Minibinder mutants against a MarR family regulator

The target is a MarR family DNA-binding transcriptional regulator from Rhodoblastus acidophilus.

Target sequence: MTDQAFTLDDRDYAALADFRAALRAFLAFSEARAVEVGLSPQQHQALLAIRGAPGAEATIGYVAERLILKPHSASELISRLEALDLVARRASETDRRKTTLVLTERAADLLGELSAIHREEIRRLKPLLLELLDRFG

Starting binder sequence: SFRELLRALRALMRRILNLLNQFEDVLERMAEREARAAAEGEDEDDEDEDADAAADEREYQRLDRELEAALDEFERLRRMLERARRAQ

Modelled complex:
């Protein structure tokens, strides 16, 4: 009898399904926004990695590590971003024999737009998910 | 057991909400930084602001990956709970 207090009804399973659907839609929406501005999800993640590189020292090796890519795959990705005028190469300020990656103004603008959209969508999503969690169980 | 699955699933839902809170906090810091730069003009030699901005970008990427992984785990646990329901 007391163990039956943890039995779920159809409304509980519906809340779980709605929670999953809302979160899945949010992730799909985020990917769709990047595609609309001409970025694959992998290209978007590469730009974020370059902007976030410690000490402003983004190398192809750093991008490969962050994205879990083989070195040649990261090199090809960077070359595509360079061809799109989203990434540029320059000599490192600390070691001129080293080449670092920097974002172009165009890439910075695109990332800013995507971040703003992402922030607003999270703000809309959180109250819904909290309501579903409170109903579940 | 069914109870353990239920508790794990609730804990994961709360973890997802906590990840979203952290995500929003990072995005707010980024937006505030951009607003300050626009209002005050560019300061190209502010190394502390650059380090903070880079750290926020790394945190954004971590949270994005963790959220995707959490969704995958949520679906796994939901399916296990559904099977346990049918077995009764």
């Amino acid at each position: 009898m007391t163990d039956q207090a943890f039995t779920l009804d159809d409304r509980d399973y519906a809340a779980l399904a709605d929670f999953r659907a809302a979160l899945r839609a949010f992730l799909a929406f985020s990917e769709a926004r990047a595609v609309e501005v001409g970025l694959s999800p992998q290209q978007h993640q590469a730009l974020l990695a370059i902007r976030g590189a410690p000490g402003a020292e983004a190398t192809i090796g750093y991008v490969a590590e962050r994205l879990i890519l083989k070195p040649h795959s990261a090199s090809e990705l960077i070359s595509r971003l360079e061809a799109l005028d989203l990434v540029a190469r320059r000599a490192s300020e600390t070691d001129r024999r080293k080449t670092t990656l920097v974002l172009t103004e165009r890439a910075a603008d695109l990332l800013g737009e995507l971040s703003a959209i992402h922030r607003e969508e999270i703000r809309r999503l959180k109250p819904l998910l909290l309501e579903l969690l409170d109903r579940f169980g | 057991s069914f109870r353990e699955l239920l508790r794990a699933l609730r804990a994961l839902m709360r973890r997802i909400l906590n990840l979203l809170n952290q995500f929003e906090d990072v995005l707010e810091r980024m937006a505030e930084r951009e607003a300050r730069a626009a209002a005050e003009g560019e300061d190209e030699d502010d190394e502390d602001e650059d380090a903070d901005a880079a750290a926020d970008e790394r945190e954004y990427q971590r949270l994005d990956r963790e959220l995707e992984a959490a969704l995958d785990e949520f679906e796994r646990l939901r399916r296990m709970l559904e099977r346990a329901r049918r077995a009764q």

All structures here come from modelling, and every effect on binding is a prediction from those modelled interfaces, with nothing measured.

1. We begin with the starting binder as our template and make p.Met13Lys + p.Gln61Asp, a pair computed to be unfavorable. In the binder's first helix, Met13 lies against target Phe19, Leu133 and Phe136. Lysine gives these up, leaning on target Leu129 and hydrogen bonding to the Leu132 backbone. In the second helix, Asp61 trades glutamine's contacts with target Gln45, Leu48 and Ala49 for a salt bridge to Arg66. Placing a charge among hydrophobic side chains is a plausible cost, though either change could be responsible.

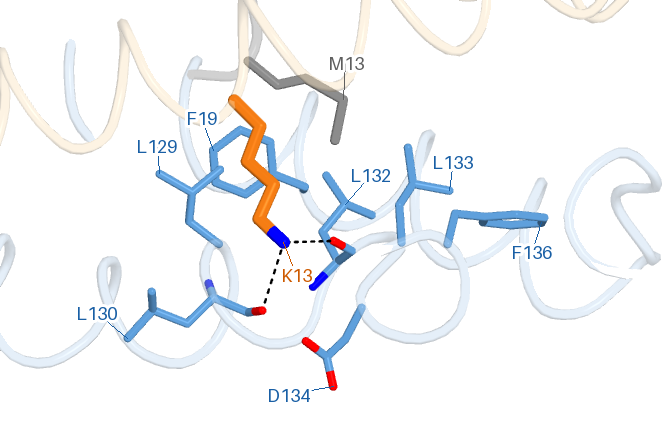
Binder p.Met13Lys near target Phe19, Leu129, Leu132, Leu133 and Phe136, with the old side chain gray, the new one orange and target residues blue. Here and below, any dashes link polar atoms that lie close in one sampled model; a bond that most other predictions lack is treated as absent in the text.

2. With p.Met13Leu + p.Leu71Asn, predicted binding stays about level. Leucine keeps position 13 hydrophobic, holding target Phe19 and Leu133 and exchanging Phe136 for Leu129 and Leu132. On the second helix, Asn71 still meets target Leu23 and Leu27 but lets go of Arg24. Both positions seem to have some latitude, and we keep the template.

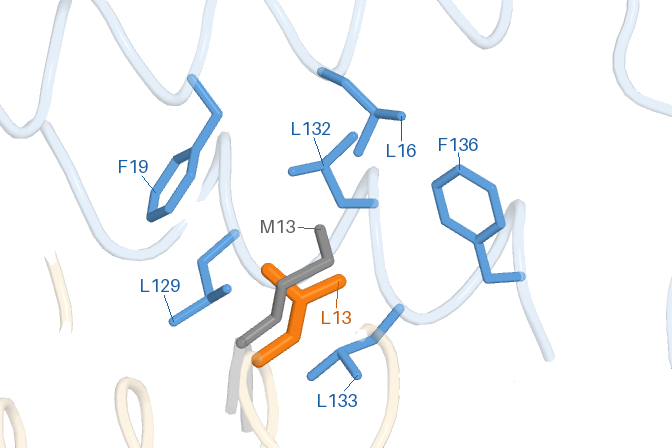
Binder p.Met13Leu among target Phe19, Leu129, Leu132, Leu133 and Phe136.

3. The mutant p.Met13Leu + p.Glu28Gly is also computed to be neutral. Leu13 settles as it did before. Glycine removes the salt bridge from the binder's first helix to target Arg123 and only grazes Arg119. That bridge may be dispensable, perhaps because binder Glu24 also pairs with Arg123.

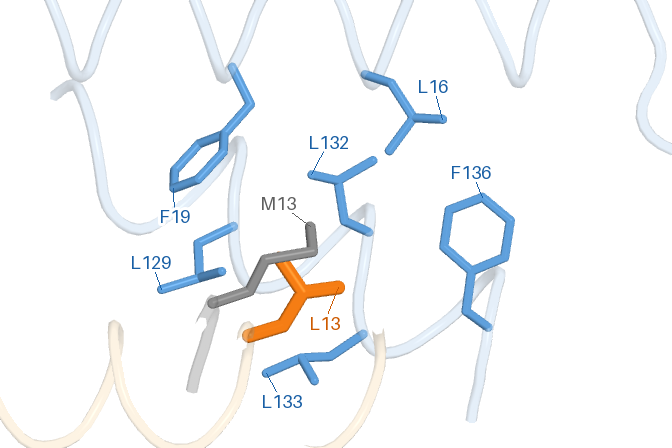
Binder p.Met13Leu beside target Leu16, Phe19, Leu129, Leu132, Leu133 and Phe136.

4. Next, p.Arg10Ala + p.Phe23Arg + p.Glu57Gln is expected to hurt. Ala10 loses arginine's packing and backbone hydrogen bond with target Phe136. At binder position 23, an aromatic ring against target His118 and Ile122 becomes a charged chain against Phe26 and Ile122. Gln57 stays beside target Arg51 but cannot form the salt bridge. Each change gives something up, so we cannot single one out.

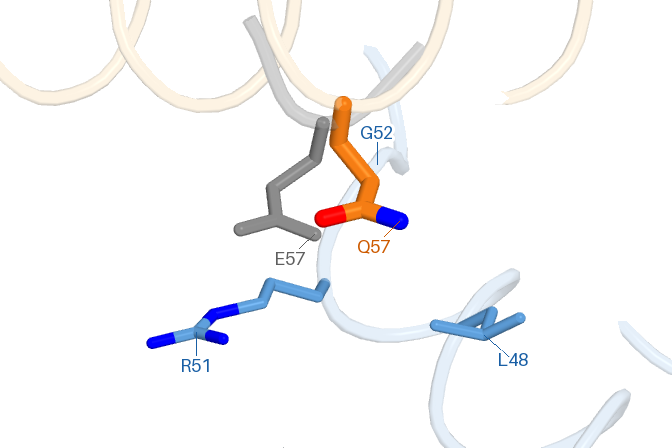
Binder p.Glu57Gln near target Leu48, Arg51 and Gly52.

5. For p.Phe2Trp + p.Glu82Gln, the prediction hardly moves. At the start of the binder's first helix, tryptophan keeps the contact with target Leu8 and adds packing and a backbone hydrogen bond with Phe6. Position 82 only brushes target Tyr13 in either form. The larger ring may gain little because this stretch of the target is a terminal, possibly mobile segment.

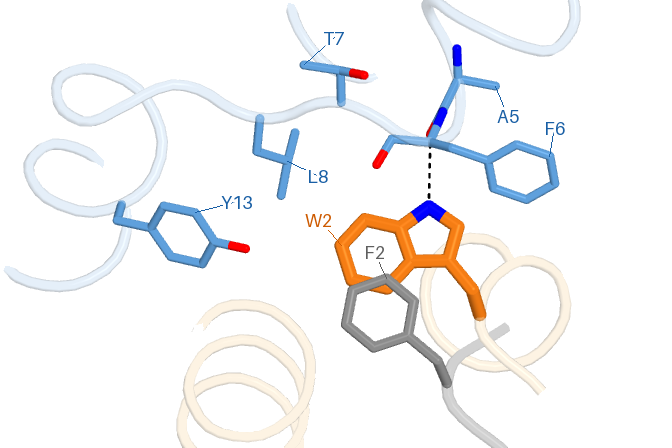
Binder p.Phe2Trp alongside target Phe6, Thr7, Leu8 and Tyr13.

6. The combination p.Ser1Gly + p.Glu42Val + p.Arg78Glu is computed to be favorable, and it becomes the template. Binder positions 1 and 42, at the terminus and in the connecting loop, have no lasting target contact before or after. On the second helix, however, Arg78 sits close to target Arg20, positive against positive. Glutamate keeps the packing and turns that repulsion into a salt bridge. This is the likeliest source of the gain, although it is not tested alone.

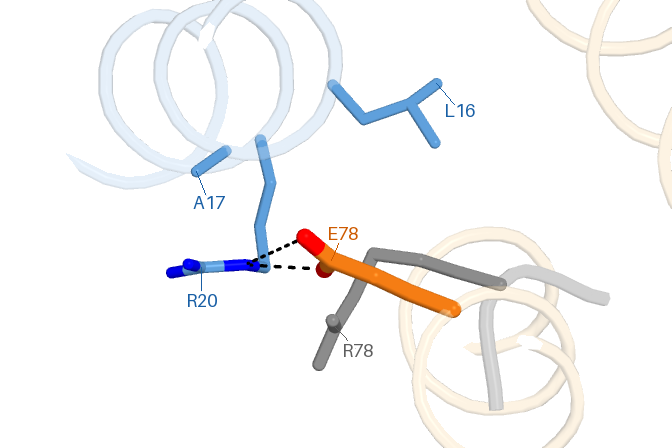
Binder p.Arg78Glu with target Leu16, Ala17 and Arg20.

7. On this new template, p.Glu32Arg + p.Asp43Glu is expected to make little difference. Neither position, one in the binder's first helix and one in its loop, engages the target steadily with either side chain. Even a charge reversal seems to pass unnoticed when it has no partner.

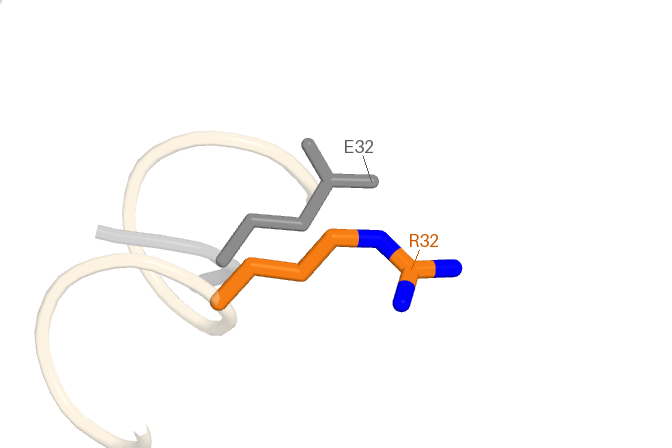
Binder p.Glu32Arg, with no target residue near enough to be drawn.

8. We then make p.Phe74Asp + p.Arg85Met, which is computed to be strongly unfavorable. Phe74, on the binder's second helix, fits against target Leu16, Phe19 and Arg20, whereas the short, charged aspartate scarcely reaches Arg20. Further along, Met85 loses the salt bridge to target Asp10 and most of the contact with Tyr13. Stripping the ring from a hydrophobic patch probably costs a good deal, but the lost bridge may contribute too.

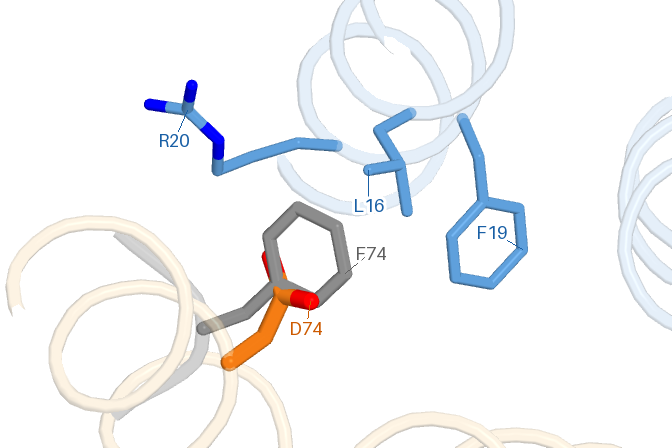
Binder p.Phe74Asp facing target Leu16, Phe19 and Arg20.

9. Binding is expected to suffer with p.Arg3Glu + p.Leu67Ala + p.Arg85Tyr. Binder Arg3 hydrogen bonds to the backbone of target Asp3 and rests on Phe6, while glutamate detaches. Ala67 retains target Leu27 but falls short of Leu23. Tyr85 lies against target Leu8 and Tyr13, without the bridge to Asp10. Both discarded arginines sit by target aspartates, so poorer charge matching may add to the thinner packing.

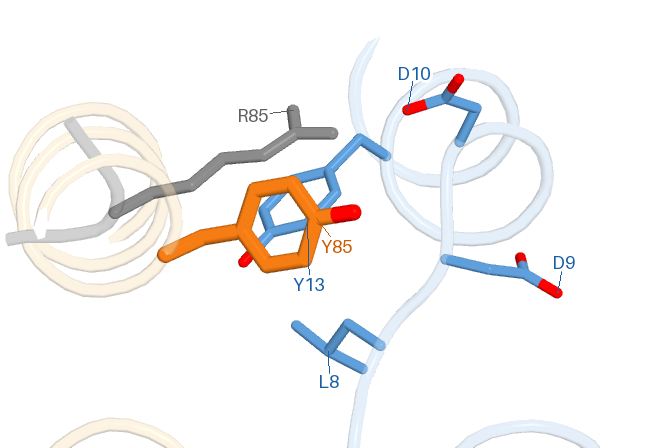
Binder p.Arg85Tyr near target Leu8, Asp9, Asp10 and Tyr13.

10. The mutant p.Phe74Tyr + p.Glu78Lys + p.Arg85Val is computed to be unfavorable. Tyr74 keeps a ring against target Phe19 and Arg20 and hydrogen bonds to the Leu16 backbone. Lys78 abandons the salt bridge with target Arg20 and rests on Leu16, while Val85 exchanges target Asp10 and Tyr13 for Leu8. The lost ion pairs look more costly than the conservative ring swap, and the template stands.

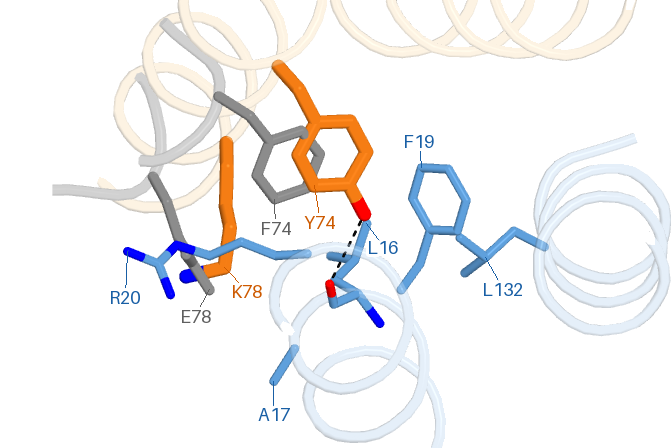
Binder p.Phe74Tyr + p.Glu78Lys around target Leu16, Ala17, Phe19 and Arg20.

11. Now p.Arg10Gln + p.Glu28Ala + p.Leu71Val is expected to hurt. Gln10 preserves arginine's contacts with target Phe136, and Val71 preserves leucine's with target Leu23, Arg24 and Leu27. Ala28 loses the bridge to target Arg123, but so does glycine in the neutral third mutant. Binder Met13 and Ile16 slip away from target Phe19, yet the contacts offer no clear explanation.

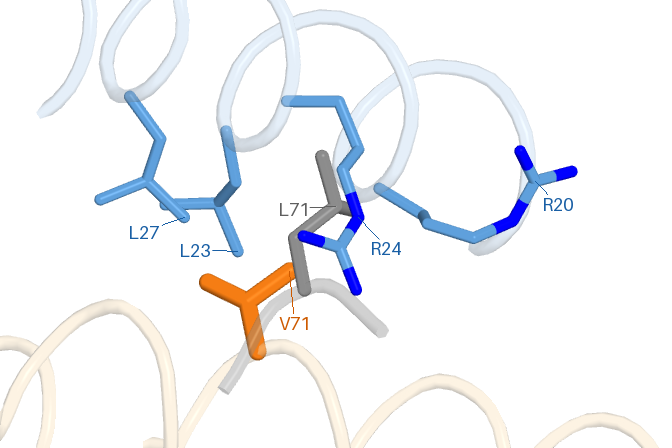
Binder p.Leu71Val against target Arg20, Leu23, Arg24 and Leu27.

12. The computed effect of p.Leu6Glu + p.Glu28Asp + p.Ala54Val is roughly nil. Binder Glu6 keeps leucine's neighbors, target Phe6 and Leu8, and adds Phe136, perhaps because its charged tip can remain in solvent. Asp28 forms salt bridges with target Arg119 and Arg123, and Val54 touches target Pro54 where alanine touches Gly52. These substitutions appear tolerable, but none is carried forward.

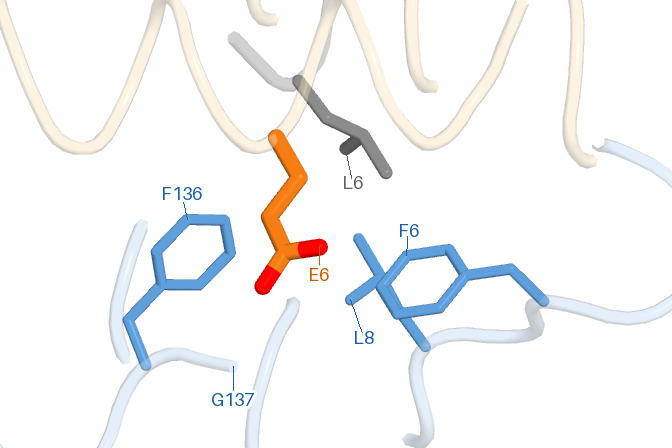
Binder p.Leu6Glu beside target Phe6, Leu8, Phe136 and Gly137.

13. The pair p.Glu34Phe + p.Phe74Tyr is expected to help, and we adopt it as the template. Late in the binder's first helix, Glu34 forms a salt bridge with target Arg51. Phenylalanine instead nestles among target Leu48, Arg51, Ala108, Leu111 and Gly112, a largely nonpolar surface suited to a ring. Tyr74 keeps the packing on target Leu16, Phe19 and Arg20 and adds the hydrogen bond to the Leu16 backbone. The newly covered surface suggests that Phe34 leads, though the tyrosine may share the credit.

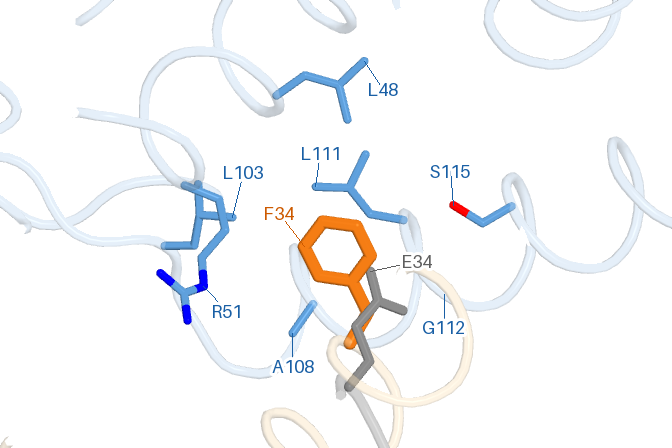
Binder p.Glu34Phe among target Leu48, Arg51, Ala108, Leu111 and Gly112, with the old binder overlaid on the new pose.

14. Against that template, p.Phe23Leu + p.Ala38Ile + p.Glu49Arg is computed to be unfavorable. Leu23 touches target Phe26 and Ile122 just as phenylalanine does, though with less surface. Binder Ala38 sits against target Ala108 and Asp109, and isoleucine loses that contact, possibly because it is too bulky. Arg49 gives up a faint contact with target Arg51 and brings a like charge into the area.

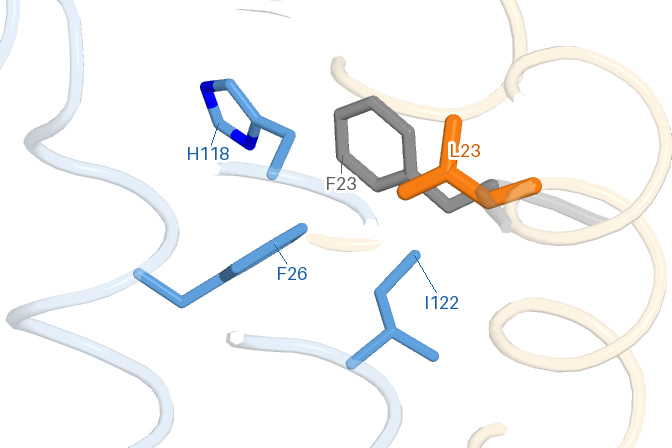
Binder p.Phe23Leu near target Phe26, His118 and Ile122.

15. We try p.Phe23Ile + p.Asp50Arg + p.Glu68Trp, and it too is expected to hurt. Ile23 holds target Ile122 but loses Phe26. Arg50 forfeits aspartate's salt bridge with target Arg51 and rests on Ala56. Trp68, for all its size, meets only target Leu27, as glutamate does. Every mutant that replaces binder Phe23 has fared worse, which suggests the ring matters, but each also removes an acid near target Arg51.

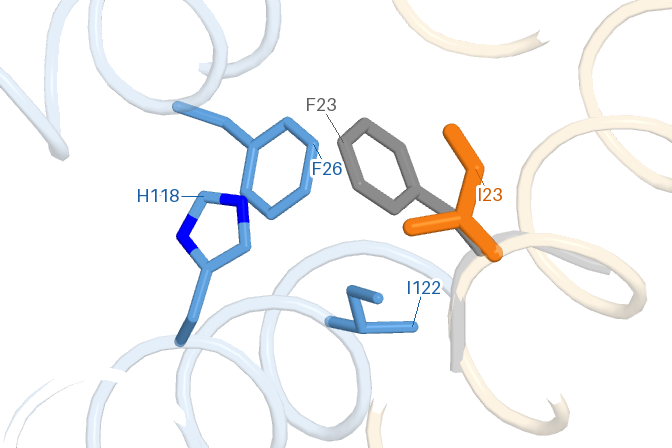
Binder p.Phe23Ile facing target Phe26, His118 and Ile122.

16. With p.Ala31Gln + p.Glu82Lys, expected binding is essentially unchanged. Gln31 keeps target Ala116, drops Ser115 and hydrogen bonds to Arg119, which loses its bridge to binder Glu28. Lys82 still touches target Tyr13 but puts positive charge near Arg20. Small gains and losses may simply cancel.

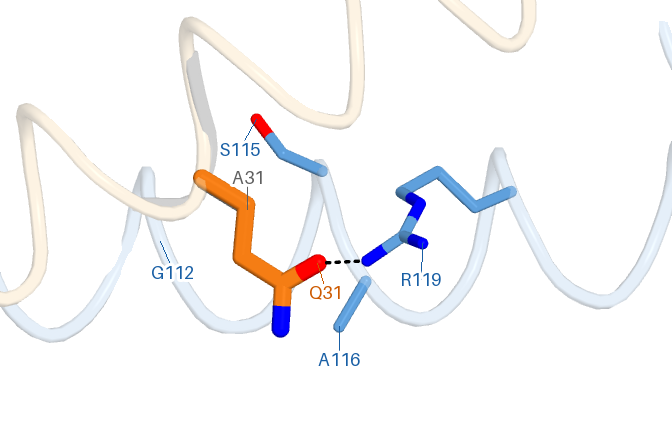
Binder p.Ala31Gln next to target Ser115, Ala116 and Arg119.

17. The mutant p.Ala37Asp + p.Asp43Pro is computed to be favorable and takes over as the template. Ala37, near the end of the binder's first helix, only skims target Glu105 and Ala108, whereas aspartate forms a salt bridge with Arg51. Pro43 barely reaches that arginine but may stiffen the loop, and neighboring binder Val42 now settles against target Arg51 and Val102. Binder Asp50 loses its own bridge to Arg51, so the gain may reflect a better arrangement around this residue, with neither change isolated.

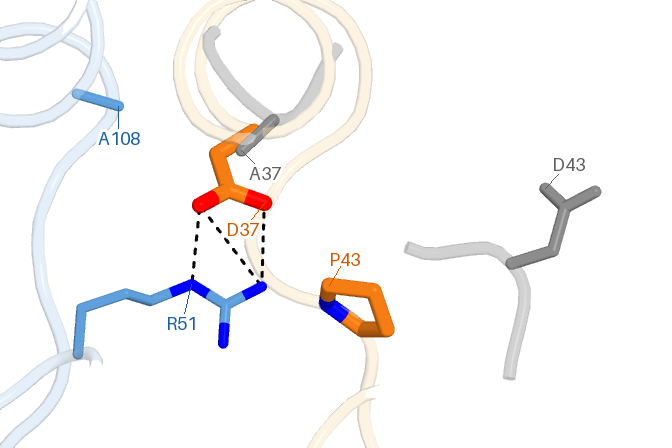
Binder p.Ala37Asp + p.Asp43Pro with target Arg51 and Ala108.

That last mutant is the best design overall, with a confidently modelled interface and far better predicted binding than the start. It carries p.Ser1Gly + p.Glu34Phe + p.Ala37Asp + p.Glu42Val + p.Asp43Pro + p.Phe74Tyr + p.Arg78Glu.

Final binder sequence: GFRELLRALRALMRRILNLLNQFEDVLERMAERFARDAAEGVPEDDEDEDADAAADEREYQRLDRELEAALDEYERLERMLERARRAQ

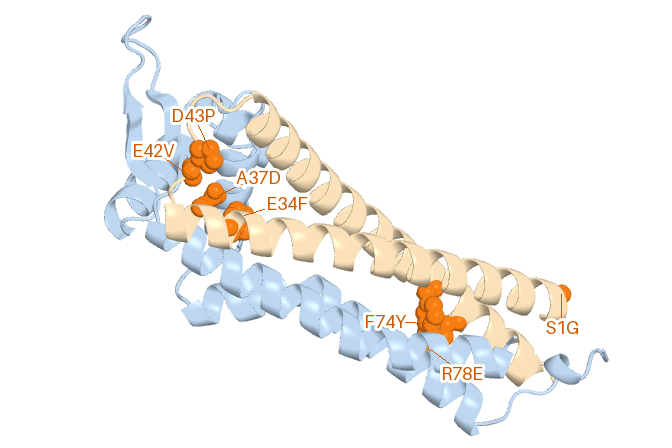
The whole final complex, with the target pale blue, the binder pale orange and side chains that differ from the start as orange spheres.

So what does this target want? The predictions favor a hydrophobic face spread across both binder helices. Methionine or leucine at binder position 13 meets target Leu129, Leu132 and Leu133, supported by binder Ile16, Leu17, Leu20 and Leu27, which stay unchanged throughout. Aromatic rings are favored at binder position 23 against target Phe26 and Ile122, at 34 against Leu48 and Leu111, and at 74 against Leu16 and Phe19.

Around that face, the predictions favor complementary charges: binder Glu78 for target Arg20, binder Asp37 and nearby acids for target Arg51, and binder Arg85 for target Asp10. Binder Glu24 also pairs with target Arg123 and Lys126, although its importance is untested. Binder positions 2, 6, 28, 32 and 82 look more forgiving.

Since the changes always come in groups, the cautions are inferences too. The predictions argue against charged residues at binder positions 13, 23 and 74, bulk at 38, giving up Arg85, and a positive side chain at 78 or in place of the acids around target Arg51.